Biochemist: Which surface of this bacterial monooxygenase does our 70-residue minibinder cover?

The target is: MSTPAISADSKVAMVLMKSEEADATIDVLQVDQPDVKIVDRGPYWYLEHPSEIRVDMARVSQEMGGKDITIGQWLVVMTTFVGRAETDDNSFRVTSEMLELNDPVPAAAS

The starting binder is: MEKLARKYLKFNQELNPKVYGQPTIREAKRLARKKVKEFKKQYNPEEKEFIDKILGLMLLLIDIYYEENQ

Predicted complex (target, then binder):
Amino acid sequence: MSTPAISADSKVAMVLMKSEEADATIDVLQVDQPDVKIVDRGPYWYLEHPSEIRVDMARVSQEMGGKDITIGQWLVVMTTFVGRAETDDNSFRVTSEMLELNDPVPAAAS
Amino acid sequence: MEKLARKYLKFNQELNPKVYGQPTIREAKRLARKKVKEFKKQYNPEEKEFIDKILGLMLLLIDIYYEENQ
């Protein structure tokens, strides 16, 4: 039986191709999650956080002057990540849930 | 392209534990290249170009992630 190789100590990470949408996402995160590490890598942004990164499309739209953006359009910009990605119609979240090894179910003795 | 991004997200979610479970960067990249090459066979040339760009960024993320978490 194998588990995800990434340990509970592993960070979540993602890469955004630089674009109007990505830059807006950076601005949103600097307000909403100021503890997300953001690194300018030239043609792309590298982001990491010890537990989760959350992006709300309405917030991104606000940073773009009210320009509409869908989760599908945003996903074209967010190309790769480490962690468990979850989406709904208006948000994206990458979490360490699959990286969580403190036995969330069932309860662990460890 | 939005549909492709959604399909790739799902593919990538399944791939990540296997790639980041490799003992070395070299082996992680080899697996990523192999699996993405297999994934992209079913797509047209325009879609393959998009997938290849994503692979390039995934290979770069592998480098960054292993260096930061060694």

Structural biologist: A largely hydrophobic patch of strands and an adjoining helix. Binder helix 1 lies over the target's Leu75, Val76 and Phe81, while helix 3 crosses its Val15, Tyr44 and Tyr46. All structures and binding changes here come from computation, not experiment. Each variant is compared with the reference, the best design so far.

Biochemist: What does Y20L do in helix 1?

Structural biologist: It is expected to be a weaker binder. Leucine meets the target's Ile6 and Val82 as tyrosine does, and other contacts even appear, so the contacts don't explain the loss.

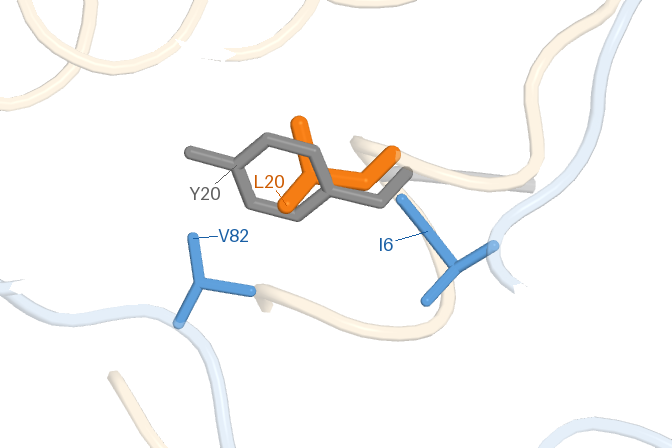
Y20L beside Ile6 and Val82, with the old side chain gray, the new one orange and target residues blue. In every panel, a dashed line is a polar contact in that particular model; a bond that most other predictions lack is treated as absent in the text.

Biochemist: And N12Y, in the same helix?

Structural biologist: Predicted binding is about the same. Tyrosine keeps asparagine's contact with target Phe81 and adds Thr80, without evident benefit.

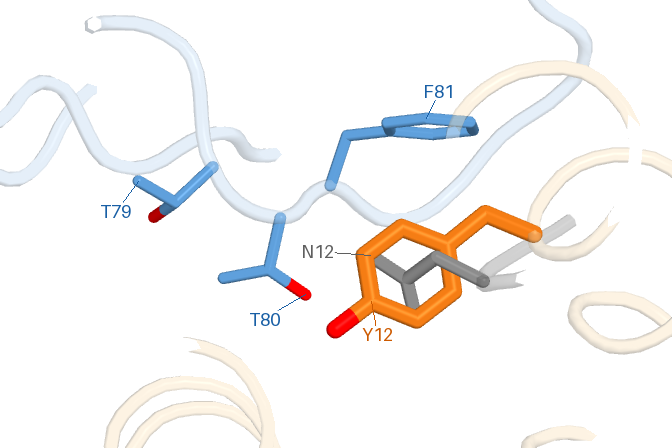
N12Y with target Thr79, Thr80 and Phe81.

Biochemist: What about P17L?

Structural biologist: A comparable binder is expected. This helix 1 proline has no stable partner, and leucine only grazes target Ile6.

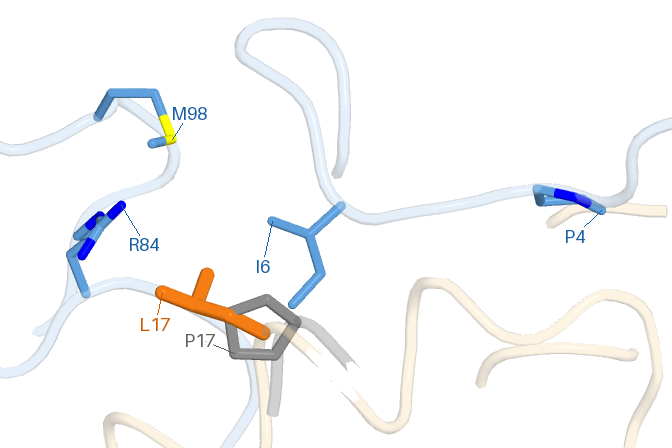
P17L with target Pro4, Ile6, Arg84 and Met98.

Biochemist: How does Q13D fare?

Structural biologist: We expect a weaker binder. Glutamine hydrogen-bonds from helix 1 to the backbone of target Ala85. The shorter, charged aspartate may be unable to do that, but its placement is too uncertain to tell.

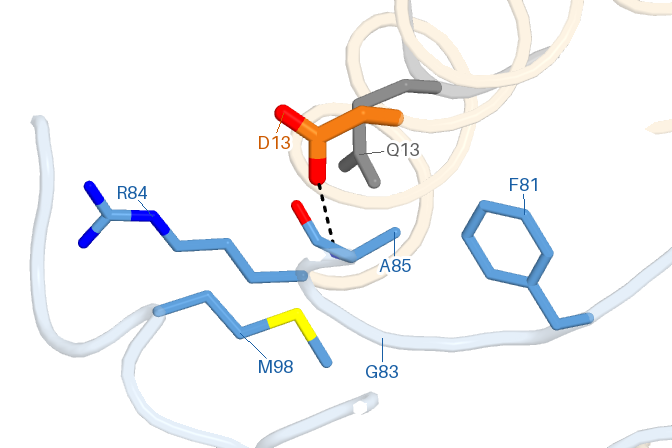
Q13D with target Phe81, Arg84 and Ala85.

Biochemist: In helix 3, what comes of L57G?

Structural biologist: This variant is expected to be a stronger binder and becomes the reference. Leucine rests against target Met17, Tyr44 and Thr79, whereas glycine's backbone hydrogen-bonds to Tyr44. Binder Asn12 and Asn16 gain hydrogen bonds to target Thr79 and Thr80, though a contact with its Ile6 and a bond to its Lys11 disappear. Glycine usually destabilizes helices, but removing bulk may allow closer seating here.

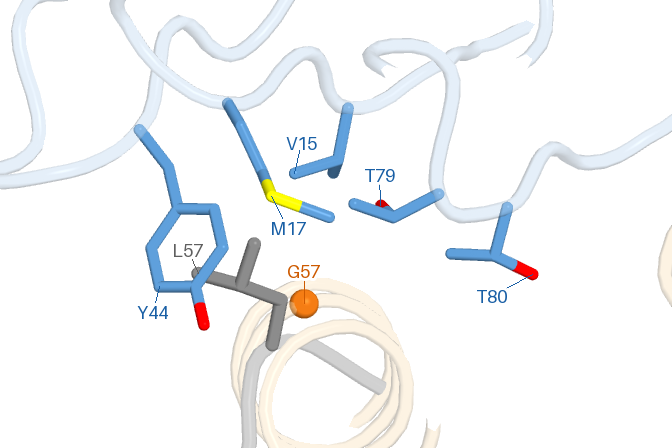
L57G with target Met17, Tyr44 and Thr79.

Biochemist: With Gly57 in place, what does R6K do?

Structural biologist: Little change in binding is expected. Both positive side chains merely brush target Gly72 and Leu75 from helix 1, and arginine's faint contact with Ile71 seems dispensable.

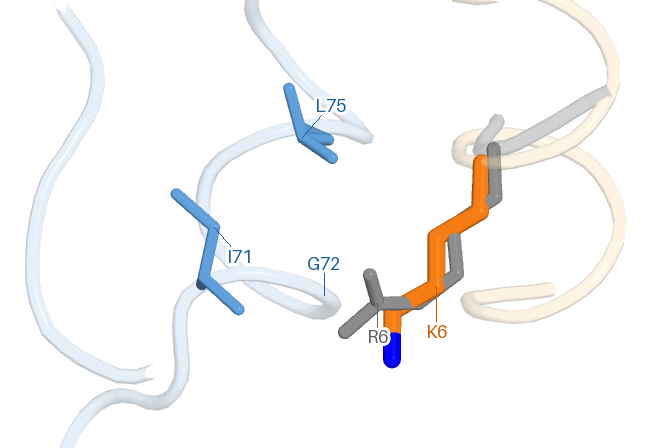
R6K with target Ile71, Gly72 and Leu75.

Biochemist: And Y65F, late in helix 3?

Structural biologist: It is predicted to bind about as well. Without its hydroxyl, the ring trades target Val82 for Lys11, apparently an even exchange.

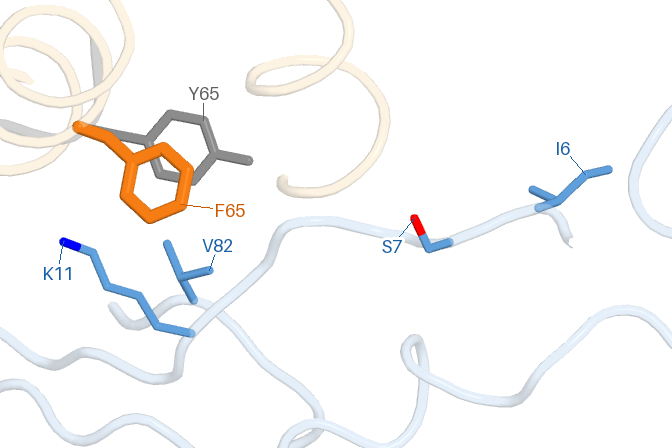
Y65F with target Lys11 and Val82.

Biochemist: What about E2L, at the start of helix 1?

Structural biologist: A weaker binder is expected. Leucine keeps glutamate's contact with target Gly72 and adds Gln73, so lost packing isn't the cause. Perhaps the negative charge matters, as it often stabilizes a helix's first turn.

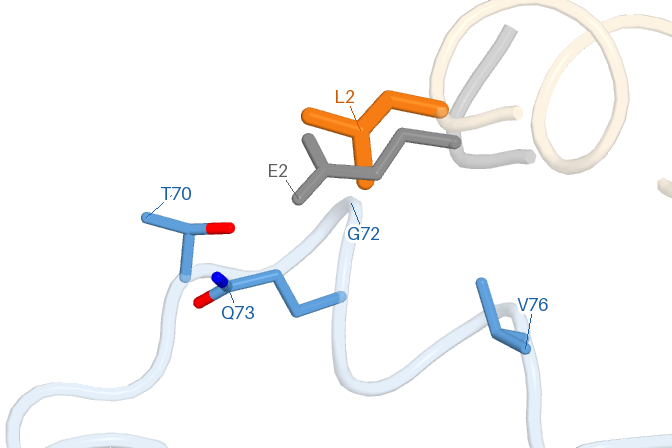
E2L with target Thr70, Gly72 and Gln73.

Biochemist: How does L61F turn out?

Structural biologist: It is expected to be a much weaker binder. Leucine nestles from helix 3 among target Val15, Tyr46, Thr80, Phe81 and Val82. Phenylalanine reaches Ala13 but loses Thr80 and Phe81, suggesting that a rigid ring fits this pocket poorly.

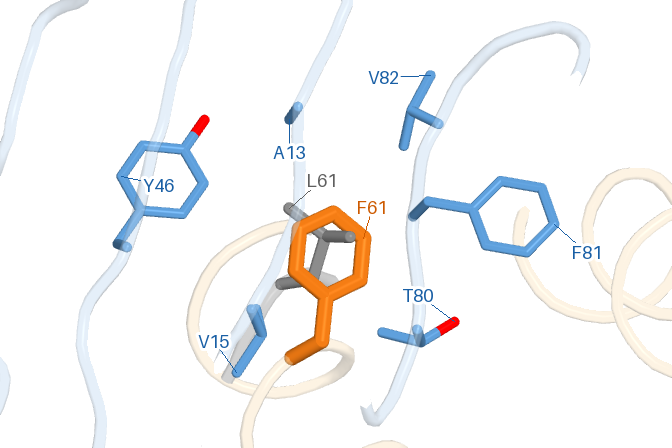
L61F with target Ala13, Val15, Tyr46, Thr80, Phe81 and Val82.

Biochemist: What happens with G57Q?

Structural biologist: The expectation is a weaker binder. Glutamine touches target Met17 and Thr79, as leucine does, but the backbone bond to Tyr44 goes, along with binder Asn16's bond to target Thr80. Both larger residues seem to obstruct a close approach.

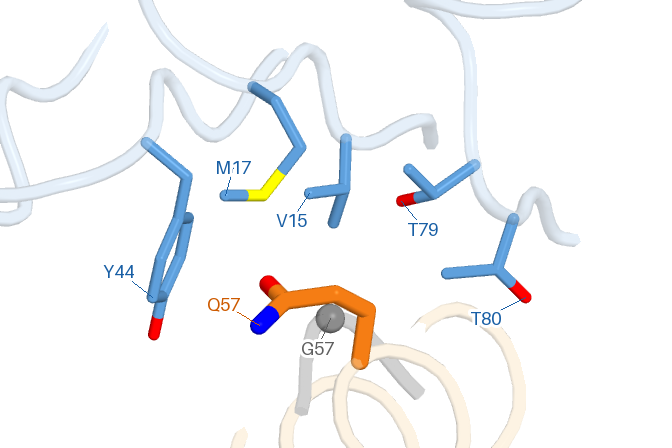
G57Q with target Met17, Tyr44, Thr79 and Thr80.

Biochemist: And Y20L on the Gly57 reference?

Structural biologist: Here predicted binding hardly moves. Either residue contacts target Val82, although binder Leu61 loses target Phe81. In this reference tyrosine already lacks its contact with target Ile6, which may leave less to lose. A substitution's cost can depend on its background.

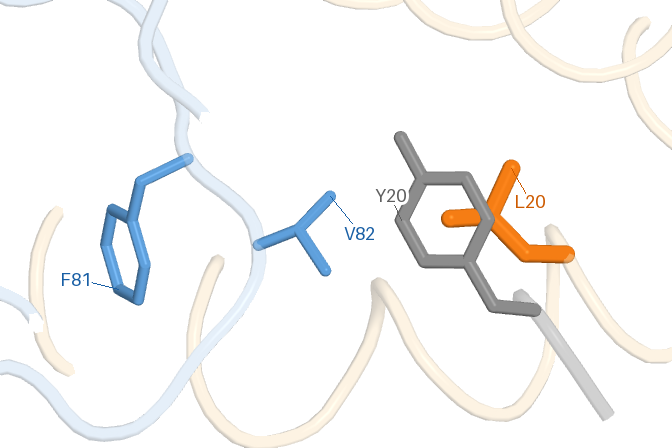
Y20L with target Phe81 and Val82.

Biochemist: What does F50L do, early in helix 3?

Structural biologist: We expect a stronger binder, so Leu50 joins Gly57 in the reference. Both side chains lie against target Val76, and binder Glu2 gains a hydrogen bond to target Thr70. The smaller hydrophobic group may fit more comfortably, though the local contacts don't show why.

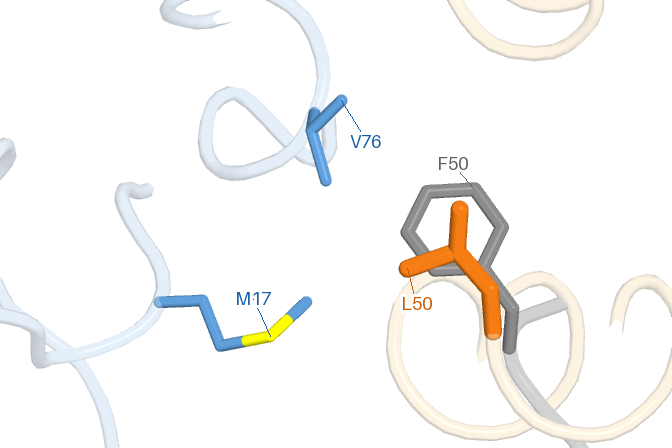
F50L with target Met17 and Val76.

Biochemist: And A5M, in helix 1?

Structural biologist: A far weaker binder is expected. Methionine faces the same target residues as alanine, Leu75 and Val76. Probably a methyl group already fills the space between these helices, and a long side chain crowds it.

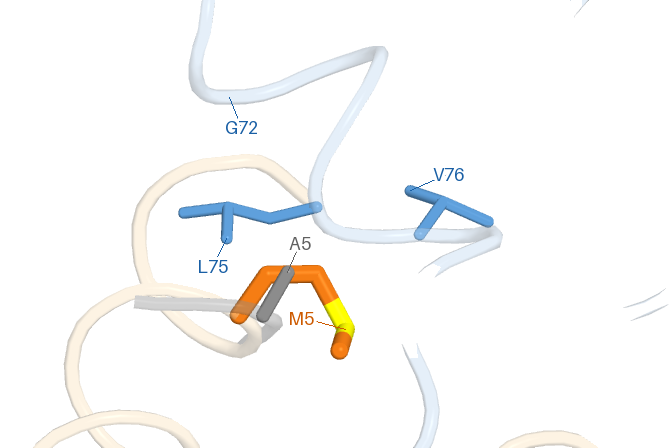
A5M with target Gly72, Leu75 and Val76.

Biochemist: How about L61V?

Structural biologist: That is expected to be a weaker binder. Leucine's extensive packing dwindles to glancing contacts with target Val15, Thr80 and Val82. Valine seems too short for the pocket, and it also suits helices less well.

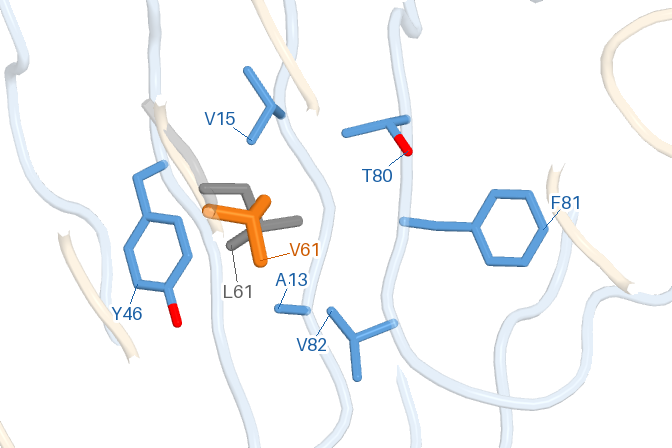
L61V with target Val15, Tyr46, Thr80 and Val82.

Biochemist: What comes of Y8W, in helix 1?

Structural biologist: It is expected to be a stronger binder, and Trp8 enters the reference. Tyrosine only skims target Thr79, while tryptophan hydrogen-bonds to its backbone, presumably through the ring NH. Binder Ile54 also gains target Met17. These gains may outweigh the hydrogen bonds lost from binder Glu2 and Asn12 to target Thr70 and Thr79.

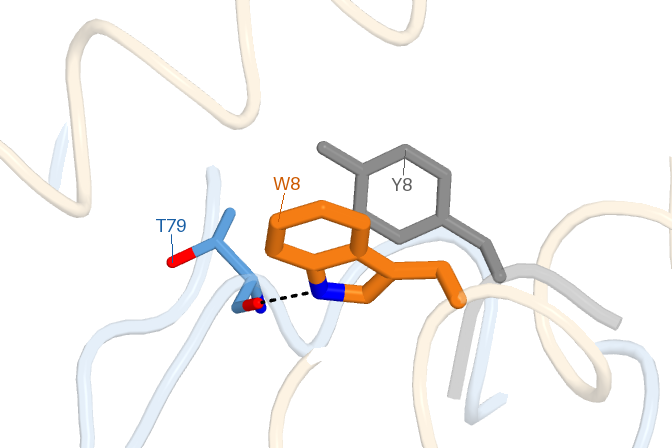
Y8W with target Thr79.

Biochemist: What does L61M do?

Structural biologist: An equivalent binder is expected, so leucine stays. Methionine keeps leucine's partners and adds target Ala13 and Met14. Its flexible chain can probably adapt to the pocket in a way phenylalanine cannot.

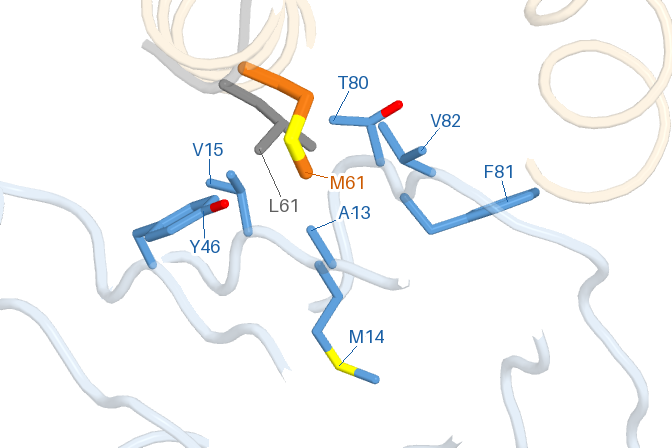
L61M with target Ala13, Met14, Val15, Tyr46 and Phe81.

Biochemist: And Q13I?

Structural biologist: Predicted binding stays level. Isoleucine gives up the hydrogen bond to target Ala85 but still lies against it and Phe81. That bond appears dispensable, so aspartate's penalty may instead reflect charge or poorer packing.

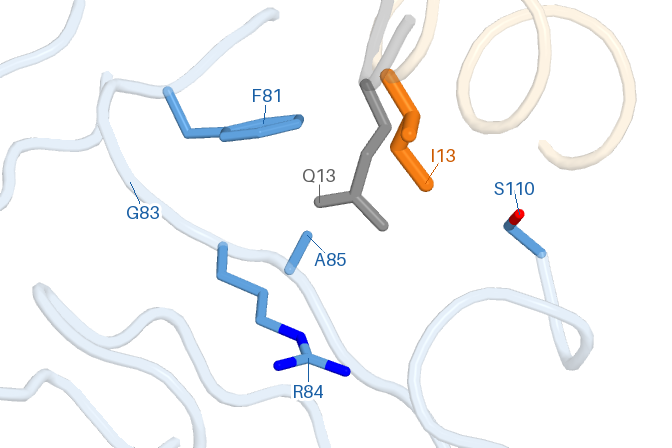
Q13I with target Phe81 and Ala85.

Biochemist: How does Y20D fare?

Structural biologist: We expect a much weaker binder. Tyrosine's contact with target Val82 vanishes, aspartate finds no lasting partner, and the binder shifts. A new salt bridge from binder Glu67 to target Arg41 doesn't compensate. Charge likely suits this nonpolar spot poorly.

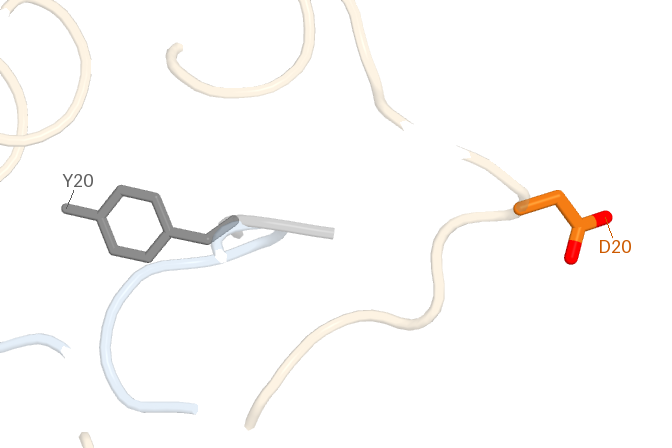
Y20D, with the old binder superimposed on the new pose.

Biochemist: What about L9Y, in helix 1?

Structural biologist: It is expected to bind much like the reference. Tyrosine retains target Leu75 and Phe81, adds Met78, Ala85, Thr87 and Phe92, and hydrogen-bonds to the backbone of Ala85 and Glu86. Binder Gln13 loses its packing against target Ala85. The cost of burying a hydroxyl may offset the extra contacts.

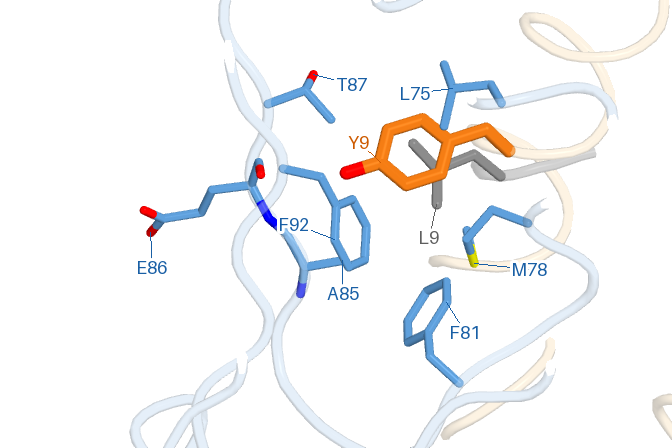
L9Y with target Leu75, Phe81, Ala85, Glu86 and Phe92.

Biochemist: Which design is best overall?

Structural biologist: Y8W+F50L+L57G, which has a confidently modelled interface and is expected to be a far stronger binder than the start.

Its sequence is: MEKLARKWLKFNQELNPKVYGQPTIREAKRLARKKVKEFKKQYNPEEKELIDKILGGMLLLIDIYYEENQ

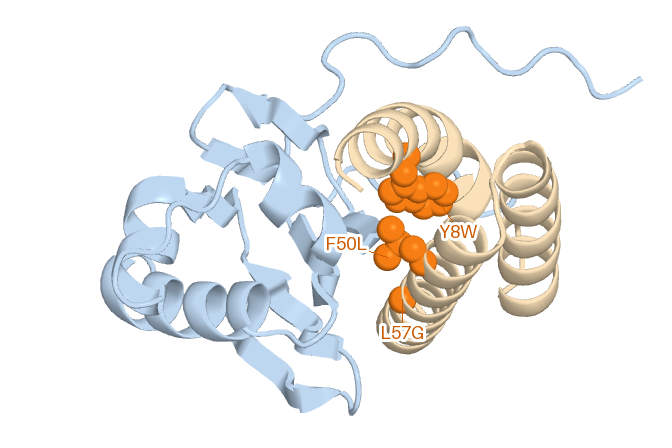
The final complex, with the target pale blue, the binder pale orange and side chains that differ from the start as orange spheres.

Biochemist: So what does this target want from a binder?

Structural biologist: The predictions favor close-fitting helices that combine hydrophobic packing with hydrogen bonds to the target's backbone. On helix 3, that means leucine or methionine at 61 for the pocket by target Val15 and Tyr46, glycine at 57 against its Tyr44, and leucine at 50 against its Val76.

On helix 1, they favor alanine at 5, tryptophan at 8 for the backbone of target Thr79, and glutamate over leucine at 2. Position 20 does best with tyrosine against target Val82, with leucine matching it only in the Gly57 background. Around target Phe81, position 9 accepts leucine or tyrosine, and 13 glutamine or isoleucine.

They argue against bulk at 5 or 57, phenylalanine or valine at 61, and aspartate at 13 or 20. Extra contacts alone don't ensure stronger predicted binding.